# Editing a nanobody against peptide deformylase

The target is peptide deformylase from the Microgenomates group, possibly a single domain of it.

Target sequence: MRKSILSVPNPILRAKSIAVDPKKDASLIKKYSADLEETLSKKNKPKGVGLSMPQIGKNVRIFSTLLPPSINVADSGRPPKDDSDDVEGESVLTTYLNPVILETSKEFTFGPNPKEPLLEGCLSIPSIYGPVPRYTWVRLFYLTPDFKTQEGIFHGFFGRVIQHEFDHLEGILFTDYVLKHKLPLYEMHGKTMKEIDPNIAKSF

Starting nanobody, numbered sequentially along the chain: EVKLVESGGGLVQPGGSLRLSCAASGSFRLINIMGWYRQTPGKQRDLVADIDRDGNTDYGDSVKGRFTISRDNTKNTVYLQMNSLKPEDTAVYYCYGQPYWGPPYWGQGTQVTVSS

This is the structural model for those sequences.
Amino acid sequence: MRKSILSVPNPILRAKSIAVDPKKDASLIKKYSADLEETLSKKNKPKGVGLSMPQIGKNVRIFSTLLPPSINVADSGRPPKDDSDDVEGESVLTTYLNPVILETSKEFTFGPNPKEPLLEGCLSIPSIYGPVPRYTWVRLFYLTPDFKTQEGIFHGFFGRVIQHEFDHLEGILFTDYVLKHKLPLYEMHGKTMKEIDPNIAKSF
Amino acid sequence: EVKLVESGGGLVQPGGSLRLSCAASGSFRLINIMGWYRQTPGKQRDLVADIDRDGNTDYGDSVKGRFTISRDNTKNTVYLQMNSLKPEDTAVYYCYGQPYWGPPYWGQGTQVTVSS
């Protein structure tokens, strides 16, 4: 079922999420995952690349991504040496149950071009964008919706999306980094950005 | 950084056709929407057409039925087939690519001139 996406301020977005139990709640987990996947996949203008269960009203440790497969991920099990990534092809919808970050890079990045920081946005913070330092890669352990274990190393744009969605399960919004690091915040007006006072994010 | 490389502009007679293409390179950012705006001197840029990665299109009212936008996601390339061209289609056509997060990137523009 397609769900409404909560917008800031909302206390559900600030609560820590609880793990799901496949043994006790298998049918509820499948319903939650289906609702999350439908909501993300049918969201347009703007289209999203990730969505977490808190954003649709439930503080459980589930998020989804909607991204093309990375052509630079995977084949060695080793962390990549940089945060660049080429992504091509059709977007793939993936759902992550009870995700755990097992390991991270020591380095942070604003993106592969230091002169042009990547901006993050959030469907729960409409029209607002800002630069965020992220680990260049993370190792993530999770369950699939059919309760199989998975582990992967995520880097580049995909890794940034993973960390963004993981933070929602901790009640952390991307604008928290903007405030902490005294970074600029922007609002989209049509096809242009206008720098705005970051202190508006204090109430989020 | 994303670079947009446009081709296909030029001079054509009324009723003629042109095909524009635009390729995005440096795709470390996921580009959601690609398309064109056009601008005549002294006016704001107007939407011509755009298309997202799922194939959803928008067209400016003045070009509906005459222009067709299409996209090849494997090449990060967008195409604009322009048929039944009119003198009022004369403009600089700017390719753009909009990432999921942030404002669009713009090409350098290509001149299309429809003149008898």
């Amino acid at each position: 079922m397609r769900k409404s996406i909560l917008s800031v301020p909302n206390p559900i977005l600030r609560a820590k999420s609880i793990a799901v139990d496949p043994k006790k709640d298998a049918s509820l987990i499948k319903k939650y995952s289906a609702d999350l996947e439908e909501t993300l996949s049918k969201k347009n203008k703007p289209k999203g690349v990730g969505l977490s269960m808190p954003q649709i009203g439930k503080n459980v440790r589930i998020f989804s991504t909607l991204l093309p497969p990375s052509i630079n991920v995977a084949d060695s099990g080793r962390p990549p040496k940089d945060d660049s990534d080429d992504v091509e092809g059709e977007s793939v919808l993936t759902t992550y149950l009870n995700p755990v970050i097992l390991e991270t890079s020591k380095e942070f990045t604003f993106g592969p071009n230091p002169k042009e920081p990547l901006l993050e946005g959030c469907l729960s913070i409409p029209s607002i964008y800002g630069p965020v330092p992220r680990y260049t890669w993370v190792r993530l352990f999770y369950l699939t919706p059919d309760f199989k274990t998975q582990e992967g190393i995520f880097h580049g744009f995909f890794g940034r999306v993973i960390q963004h969605e993981f933070d929602h399960l901790e009640g952390i919004l991307f604008t928290d980094y903007v405030l902490k690091h005294k970074l600029p915040l922007y609002e989209m007006h049509g096809k242009t950005m206008k720098e705005i006072d970051p202190n508006i994010a204090k109430s989020f | 950084e994303v670079k947009l490389v446009e081709s296909g502009g030029g001079l054509v007679q009324p009723g003629g056709s042109l095909r524009l293409s635009c390729a995005a390179s440096g795709s470390f950012r996921l580009i959601n929407i690609m398309g064109w705006y056009r601008q005549t001197p002294g006016k704001q840029r107007d939407l011509v057409a755009d298309i997202d990665r799922d194939g959803n299109t928008d067209y400016g009212d003045s070009v509906k039925g005459r222009f067709t936008i299409s996209r090849d996601n494997t090449k990060n390339t967008v195409y604009l087939q322009m048929n039944s061209l009119k003198p009022e289609d004369t403009a600089v056509y700017y390719c753009y690519g909009q990432p999921y997060w942030g404002p669009p990137y713009w090409g350098q523009g290509t001149q299309v001139t429809v003149s008898s």

Every structure and outcome here is a computer prediction, and none is an experimental measurement.

## Step 1: R29S and Y100G

The binder's Arg29, in CDR1, lies against the target's Leu118, while Tyr100, in CDR3, rests on the target's Lys47 and Val49. With both shortened, the design is expected to be a weaker binder. The pose shifts, both new residues only graze the target, and the binder's Tyr105 loses its hydrogen bond to the target's Glu116. Lost packing may outweigh the contacts gained elsewhere. The starting design remains the parent sequence.

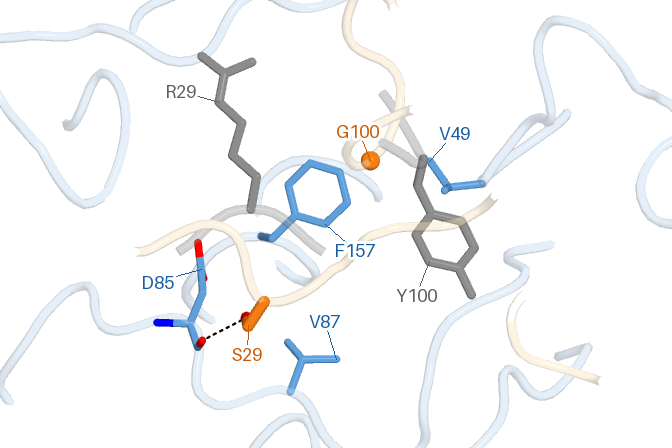
R29S and Y100G near the target's Val49, Asp85, Val87 and Phe157, with the old binder laid onto the new pose (old side chains gray, new ones orange, target blue). The close-ups each come from a single predicted structure, whose polar contacts are dashed; a bond that most other predictions lack is treated as absent in the text.

## Step 2: R29Y and P104F

Aromatic rings replace Arg29 and CDR3's Pro104, which contacts the target's Lys191. The pair is predicted to destabilize the complex greatly and is discarded. No reliable pose emerges. Proline restricts the backbone, so its removal could loosen the loop, though either ring might also be too bulky.

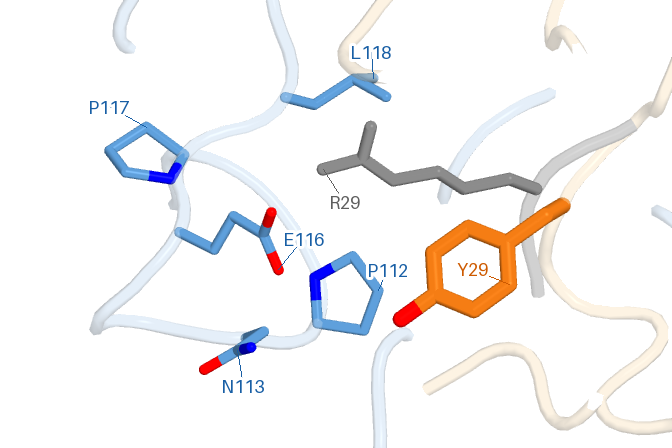
R29Y beside the target's Pro112, Asn113, Glu116 and Leu118.

## Step 3: R29E and D52S

This step reverses the charge of Arg29, next to the target's Leu118, and neutralizes CDR2's Asp52, which brushes the target's Asn44. The variant is predicted to bind much worse, so the parent sequence stays. Its placement is uncertain, but Glu29 might be repelled by the target's nearby Glu116.

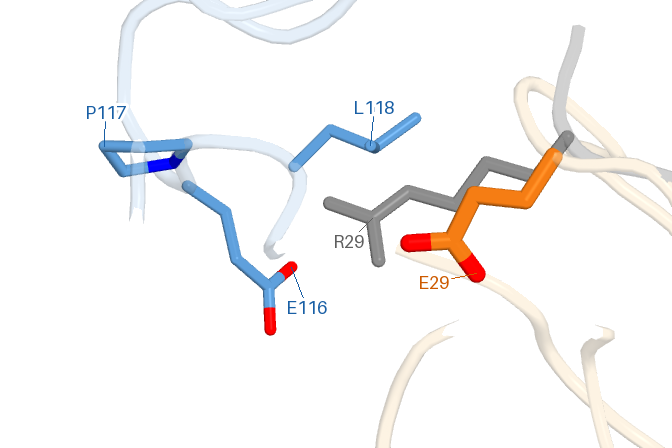
R29E with the target's Glu116, Pro117 and Leu118.

## Step 4: F28R and P103K

Positive charges replace CDR1's Phe28, which sits on the target's Pro112, and CDR3's Pro103, which meets the target's Met188 and Met193. Predicted binding is essentially unchanged, and the edits are not kept. Arg28 lightly touches the target's Asp85 and Asp86, Lys103 skims its Glu116 and Met193, and the binder's Pro104 picks up Met188. Loose attraction to these acids may offset the lost packing.

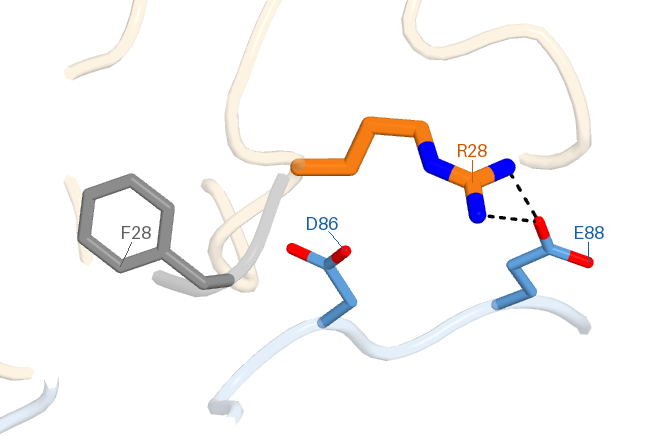
F28R near the target's Asp86 and Glu88, with the old binder laid onto the new pose.

## Step 5: R29K and Y100L

Lysine preserves the charge of Arg29 beside the target's Leu118, and leucine offers a hydrophobic substitute for Tyr100 on the target's Lys47 and Val49. The result is expected to be a far weaker binder and is dropped. Without a dependable pose the cause is unclear, but chemical similarity evidently does not guarantee a fit.

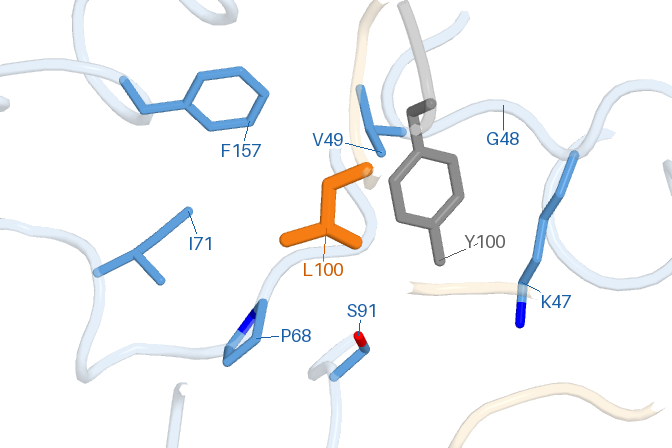
Y100L among the target's Lys47, Val49, Ile71 and Phe157.

## Step 6: D58I and Y100L

Tyr100 again becomes leucine, now alongside an isoleucine in place of CDR2's Asp58, which forms a salt bridge with the target's Lys45. These edits are predicted to destabilize the complex severely and are set aside. The binder finds no convincing position. Isoleucine cannot form the salt bridge, and recurring losses cast suspicion on Leu100, although neither edit is tested alone.

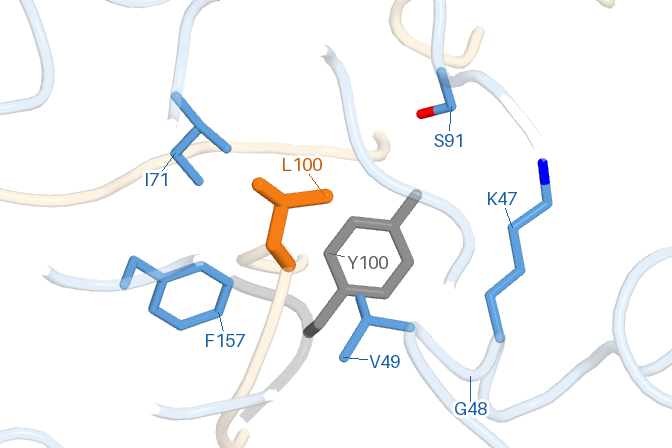
Y100L with the target's Lys47, Gly48, Val49 and Phe157.

## Step 7: D54N and P103G

CDR2's Asp54 forms a salt bridge with the target's Lys47, and Pro103 lies against the target's Met188 and Met193. With asparagine and glycine in their places, the nanobody is predicted to bind far worse. The modelled arrangement is unreliable, but losing a charge pair while making CDR3 more flexible is a plausible cause. The parent sequence stands.

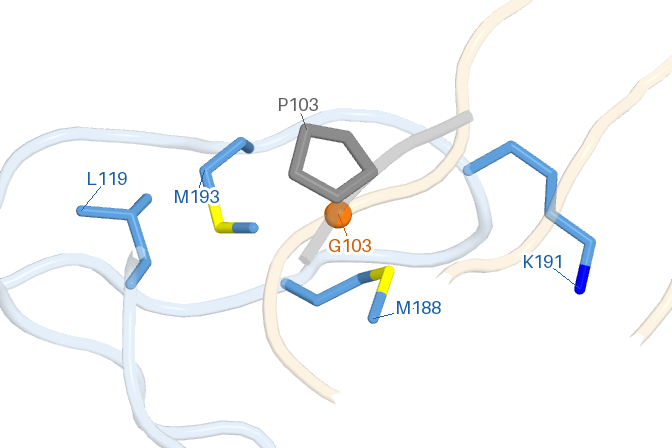
P103G near the target's Leu119, Met188, Lys191 and Met193.

## Step 8: W101F and G102R

CDR3's Trp101 fills a target pocket that includes Val49, Leu119, Phe157, Val161 and His164, and hydrogen-bonds to the backbone of Gly121. Its neighbour Gly102 grazes the target's Tyr129, Met188 and Met193. A smaller ring followed by arginine is expected to make a much weaker binder, and neither is retained. No clear pose forms. Phenylalanine may suit the pocket poorly, or arginine may crowd its entrance.

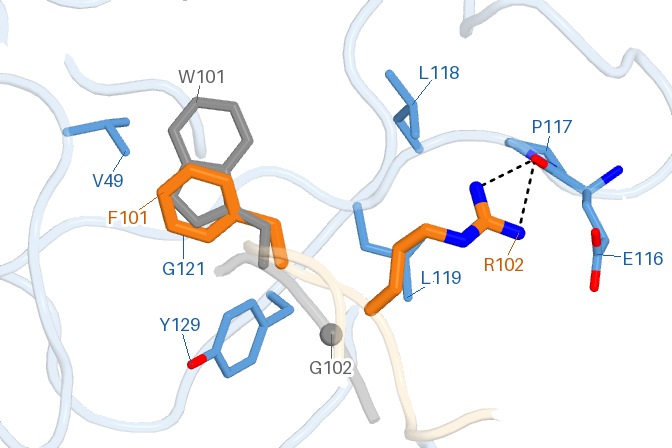
W101F and G102R with the target's Val49, Leu119, Gly121 and Tyr129.

## Step 9: D52E and R53G

In CDR2, Asp52 lengthens beside the target's Asn44, while Arg53, which hydrogen-bonds to the backbone of the target's Gly89, loses its side chain. This design is predicted to bind worse and is not adopted. Its pose is uncertain, so the loss of that hydrogen bond is only a possible explanation.

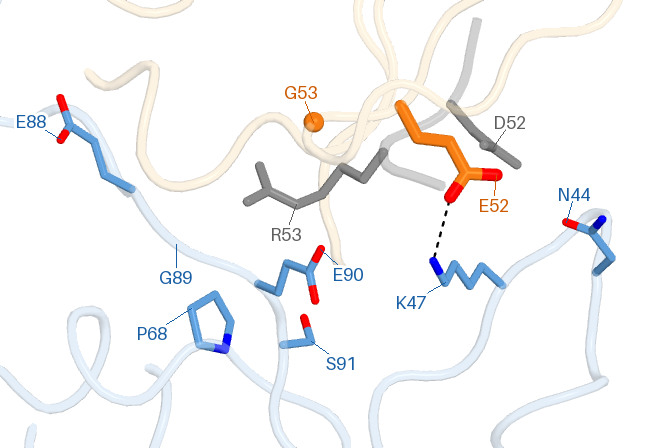
D52E and R53G near the target's Asn44, Lys47, Gly89 and Glu90.

## Step 10: G102W and P104E

Tryptophan replaces Gly102, close to the target's Tyr129, Met188 and Met193, and glutamate replaces Pro104 against the target's Lys191. Together they are predicted to destabilize the complex markedly, leaving the parent sequence in place. No trustworthy pose shows whether Glu104 pairs with the lysine. As in step 8, position 102 may lack room for a large side chain.

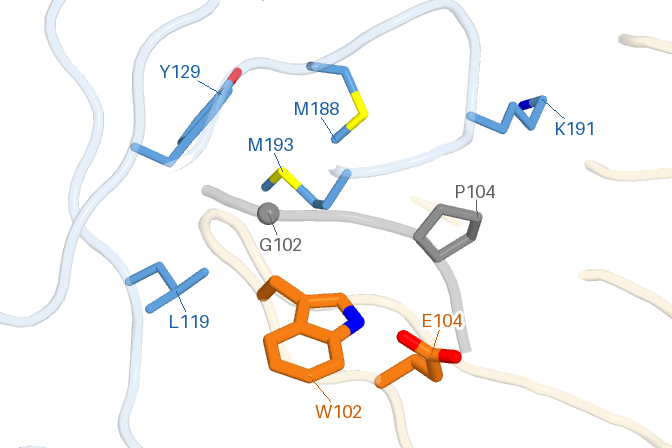
G102W and P104E with the target's Tyr129, Met188, Lys191 and Met193.

## Step 11: R29S and W101Q

Arg29, on the target's Leu118, becomes serine, and the pocket-filling Trp101 becomes glutamine. The nanobody is expected to be a far weaker binder, so both edits are dropped. The structure is too uncertain to read, but burying a polar amide among the target's Val49, Phe157 and Val161 would probably be costly.

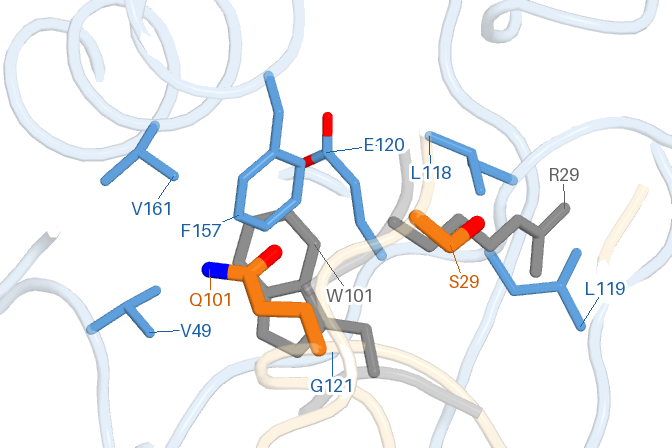
W101Q and R29S with the target's Val49, Leu118, Phe157 and Val161.

## Step 12: Y96E and P103I

CDR3's Tyr96 leans on the target's Lys191, and Pro103 on its Met188 and Met193. Glutamate and isoleucine here are predicted to bind worse and are not carried forward. With no settled pose, contacts cannot explain why. Lysine replaced Pro103 without net loss in step 4, so the proline does not seem indispensable.

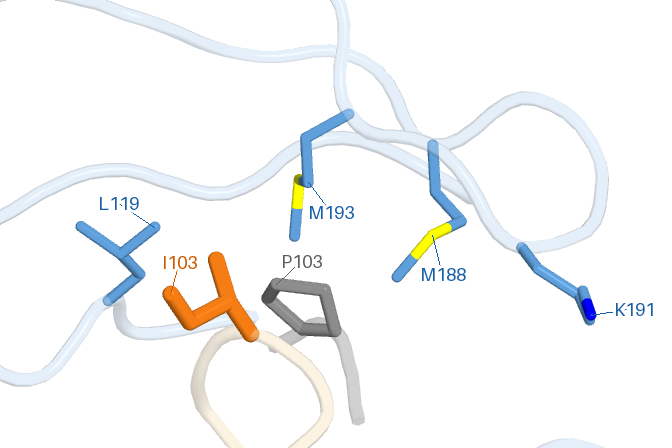
P103I beside the target's Leu119, Met188, Lys191 and Met193.

## Step 13: Y100G and W101M

Glycine removes the Tyr100 ring from the target's Lys47 and Val49, while methionine replaces Trp101 in the pocket. The combination is predicted to stabilize the complex and becomes the parent sequence.

Met101 nestles against the target's Glu120, Phe157, Arg160 and His164, with a backbone-to-backbone hydrogen bond to Gly121, while Gly100 makes only light contact. The pose shifts: the binder's Asp50 gains a salt bridge to the target's Lys45, and Phe28 reaches the target's Phe157, though Tyr105 loses its hydrogen bond. A flexible hydrophobic side chain beside a glycine may let the loop seat differently. Since Y100G also featured in step 1's predicted loss, context probably matters, and neither edit earns the credit alone.

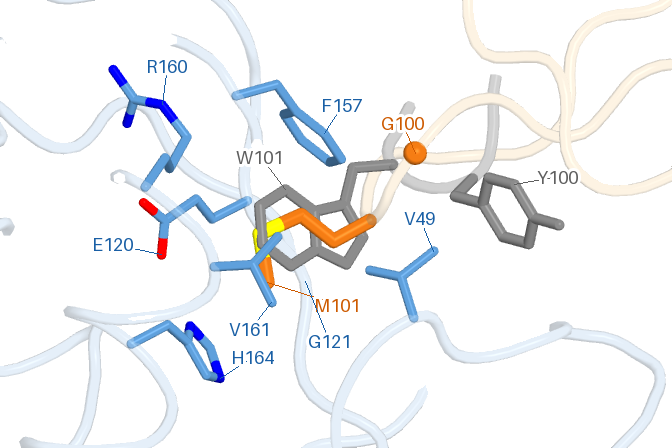
W101M and Y100G with the target's Val49, Glu120, Gly121, Phe157 and His164.

## Step 14: S27N and R29S

In the new parent sequence, CDR1's Ser27 brushes the target's Pro112, Asn113 and Glu116, and Arg29 only skims its Ser84 and Val87. With asparagine and serine, the design is expected to be a stronger binder, and both edits are carried forward.

Asn27 lies against the target's Glu116 and hydrogen-bonds to its backbone. Ser29 meets the target's Phe157, which Phe28 leaves, while Leu30 gains the target's Ile71 and Met101 its Val49. Unlike in steps 1 and 11, Arg29 has little packing to lose, which may explain why serine now fits.

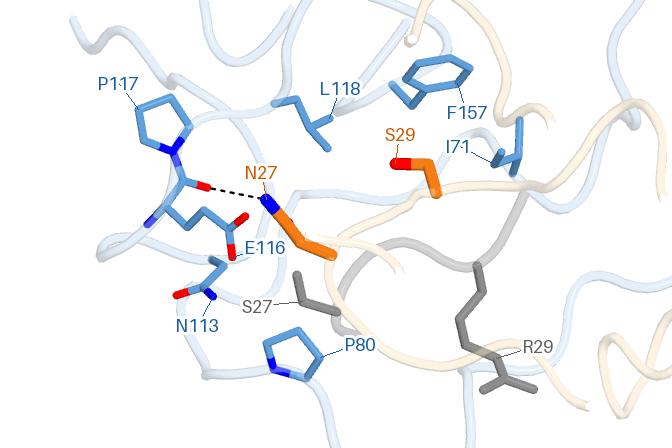
S27N and R29S near the target's Asn113, Glu116, Leu118 and Phe157.

## Step 15: S29D and D50G

Ser29, on the target's Phe157, gains a negative charge, while CDR2's Asp50, paired with the target's Lys45, loses one. The variant is predicted to bind much worse and is discarded. Asp29 still touches Phe157, Gly50 makes no lasting contact, and Met101 loses the target's Val49. Both the missing salt bridge and a carboxylate against a nonpolar ring could contribute.

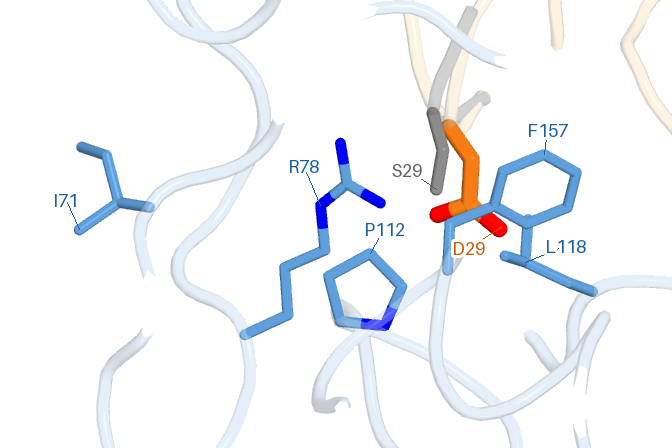
S29D with the target's Ile71, Arg78, Leu118 and Phe157.

## Step 16: Q98W and P104V

CDR3's Gln98 rests on the target's Pro46 and hydrogen-bonds to the backbone of Lys47, while Pro104 now contacts the target's Met188. Tryptophan and valine are predicted to destabilize the complex strongly, so the parent sequence stays. No credible pose results. The large ring may disrupt a close polar fit, and valine lacks proline's backbone constraint.

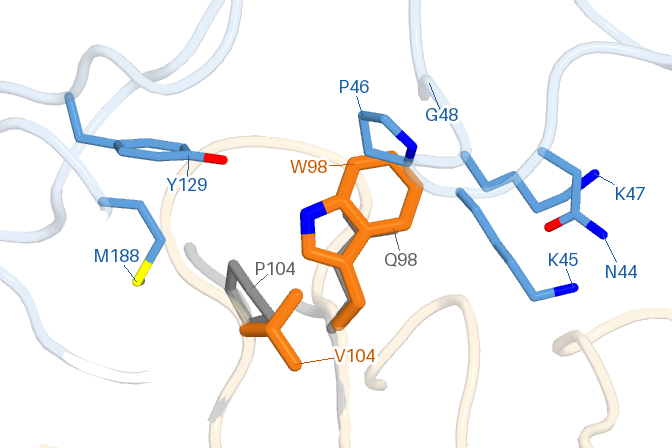
Q98W and P104V near the target's Pro46, Lys47 and Met188, with the variant laid onto the earlier design's pose.

## Step 17: N32H and D50G

CDR1's Asn32 touches the target's Lys47 and hydrogen-bonds to its backbone, and Asp50 pairs with the target's Lys45. With histidine and glycine, the design is expected to be a much weaker binder and is not kept. His32 retains the contact but not the hydrogen bond, the salt bridge disappears, and Asp52, Leu30 and Met101 each lose packing. D50G is shared with step 15, suggesting, without proving, that its salt bridge matters.

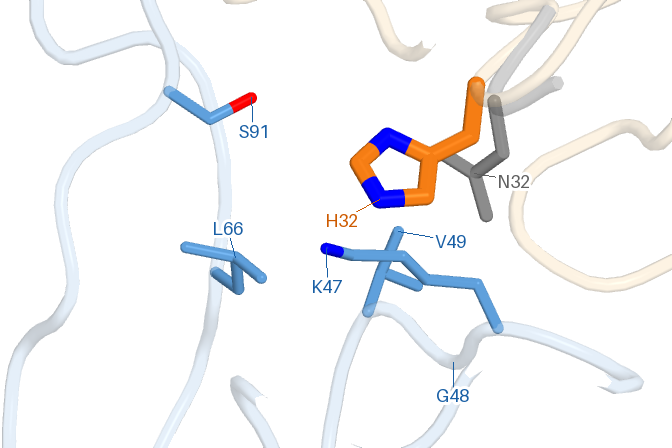
N32H beside the target's Lys47, Gly48, Val49 and Ser91.

## The resulting design

The best design overall comes from step 14 and carries S27N, R29S, Y100G and W101M. It is predicted to bind far better than the starting nanobody, with moderate confidence in the modelled interface.

Final sequence: EVKLVESGGGLVQPGGSLRLSCAASGNFSLINIMGWYRQTPGKQRDLVADIDRDGNTDYGDSVKGRFTISRDNTKNTVYLQMNSLKPEDTAVYYCYGQPGMGPPYWGQGTQVTVSS

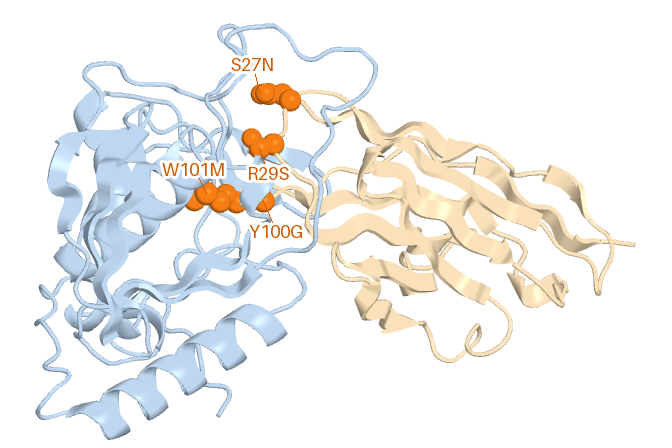
The final complex, with the target pale blue, the binder pale orange and the side chains that differ from the start as orange spheres.

## What this target wants from a binder

The predictions favor a flexible hydrophobic side chain in the target's pocket around Val49, Phe157, Val161 and His164, supplied by Met101 with Gly100 beside it. In CDR1, they favor Asn27 bonding to the target's Glu116 backbone, a small uncharged Ser29 on its Phe157, and a hydrophobic Leu30 against its Pro68, Ile71 and Phe157.

The target's Lys45 and Lys47 appear to want acids: Asp50 and Asp58 for the former, Asp52 for the latter. The amides of Asn32 and Gln98 bond to the Lys47 backbone, while Pro103 and Pro104 cover the target's Met193 and Met188.

The predictions argue against removing those acids or amides, enlarging Gly102, replacing Pro104, or placing leucine at binder position 100, glutamine at 101 or an acid at 29. Because every edit comes with a partner, these preferences are inferences from combinations.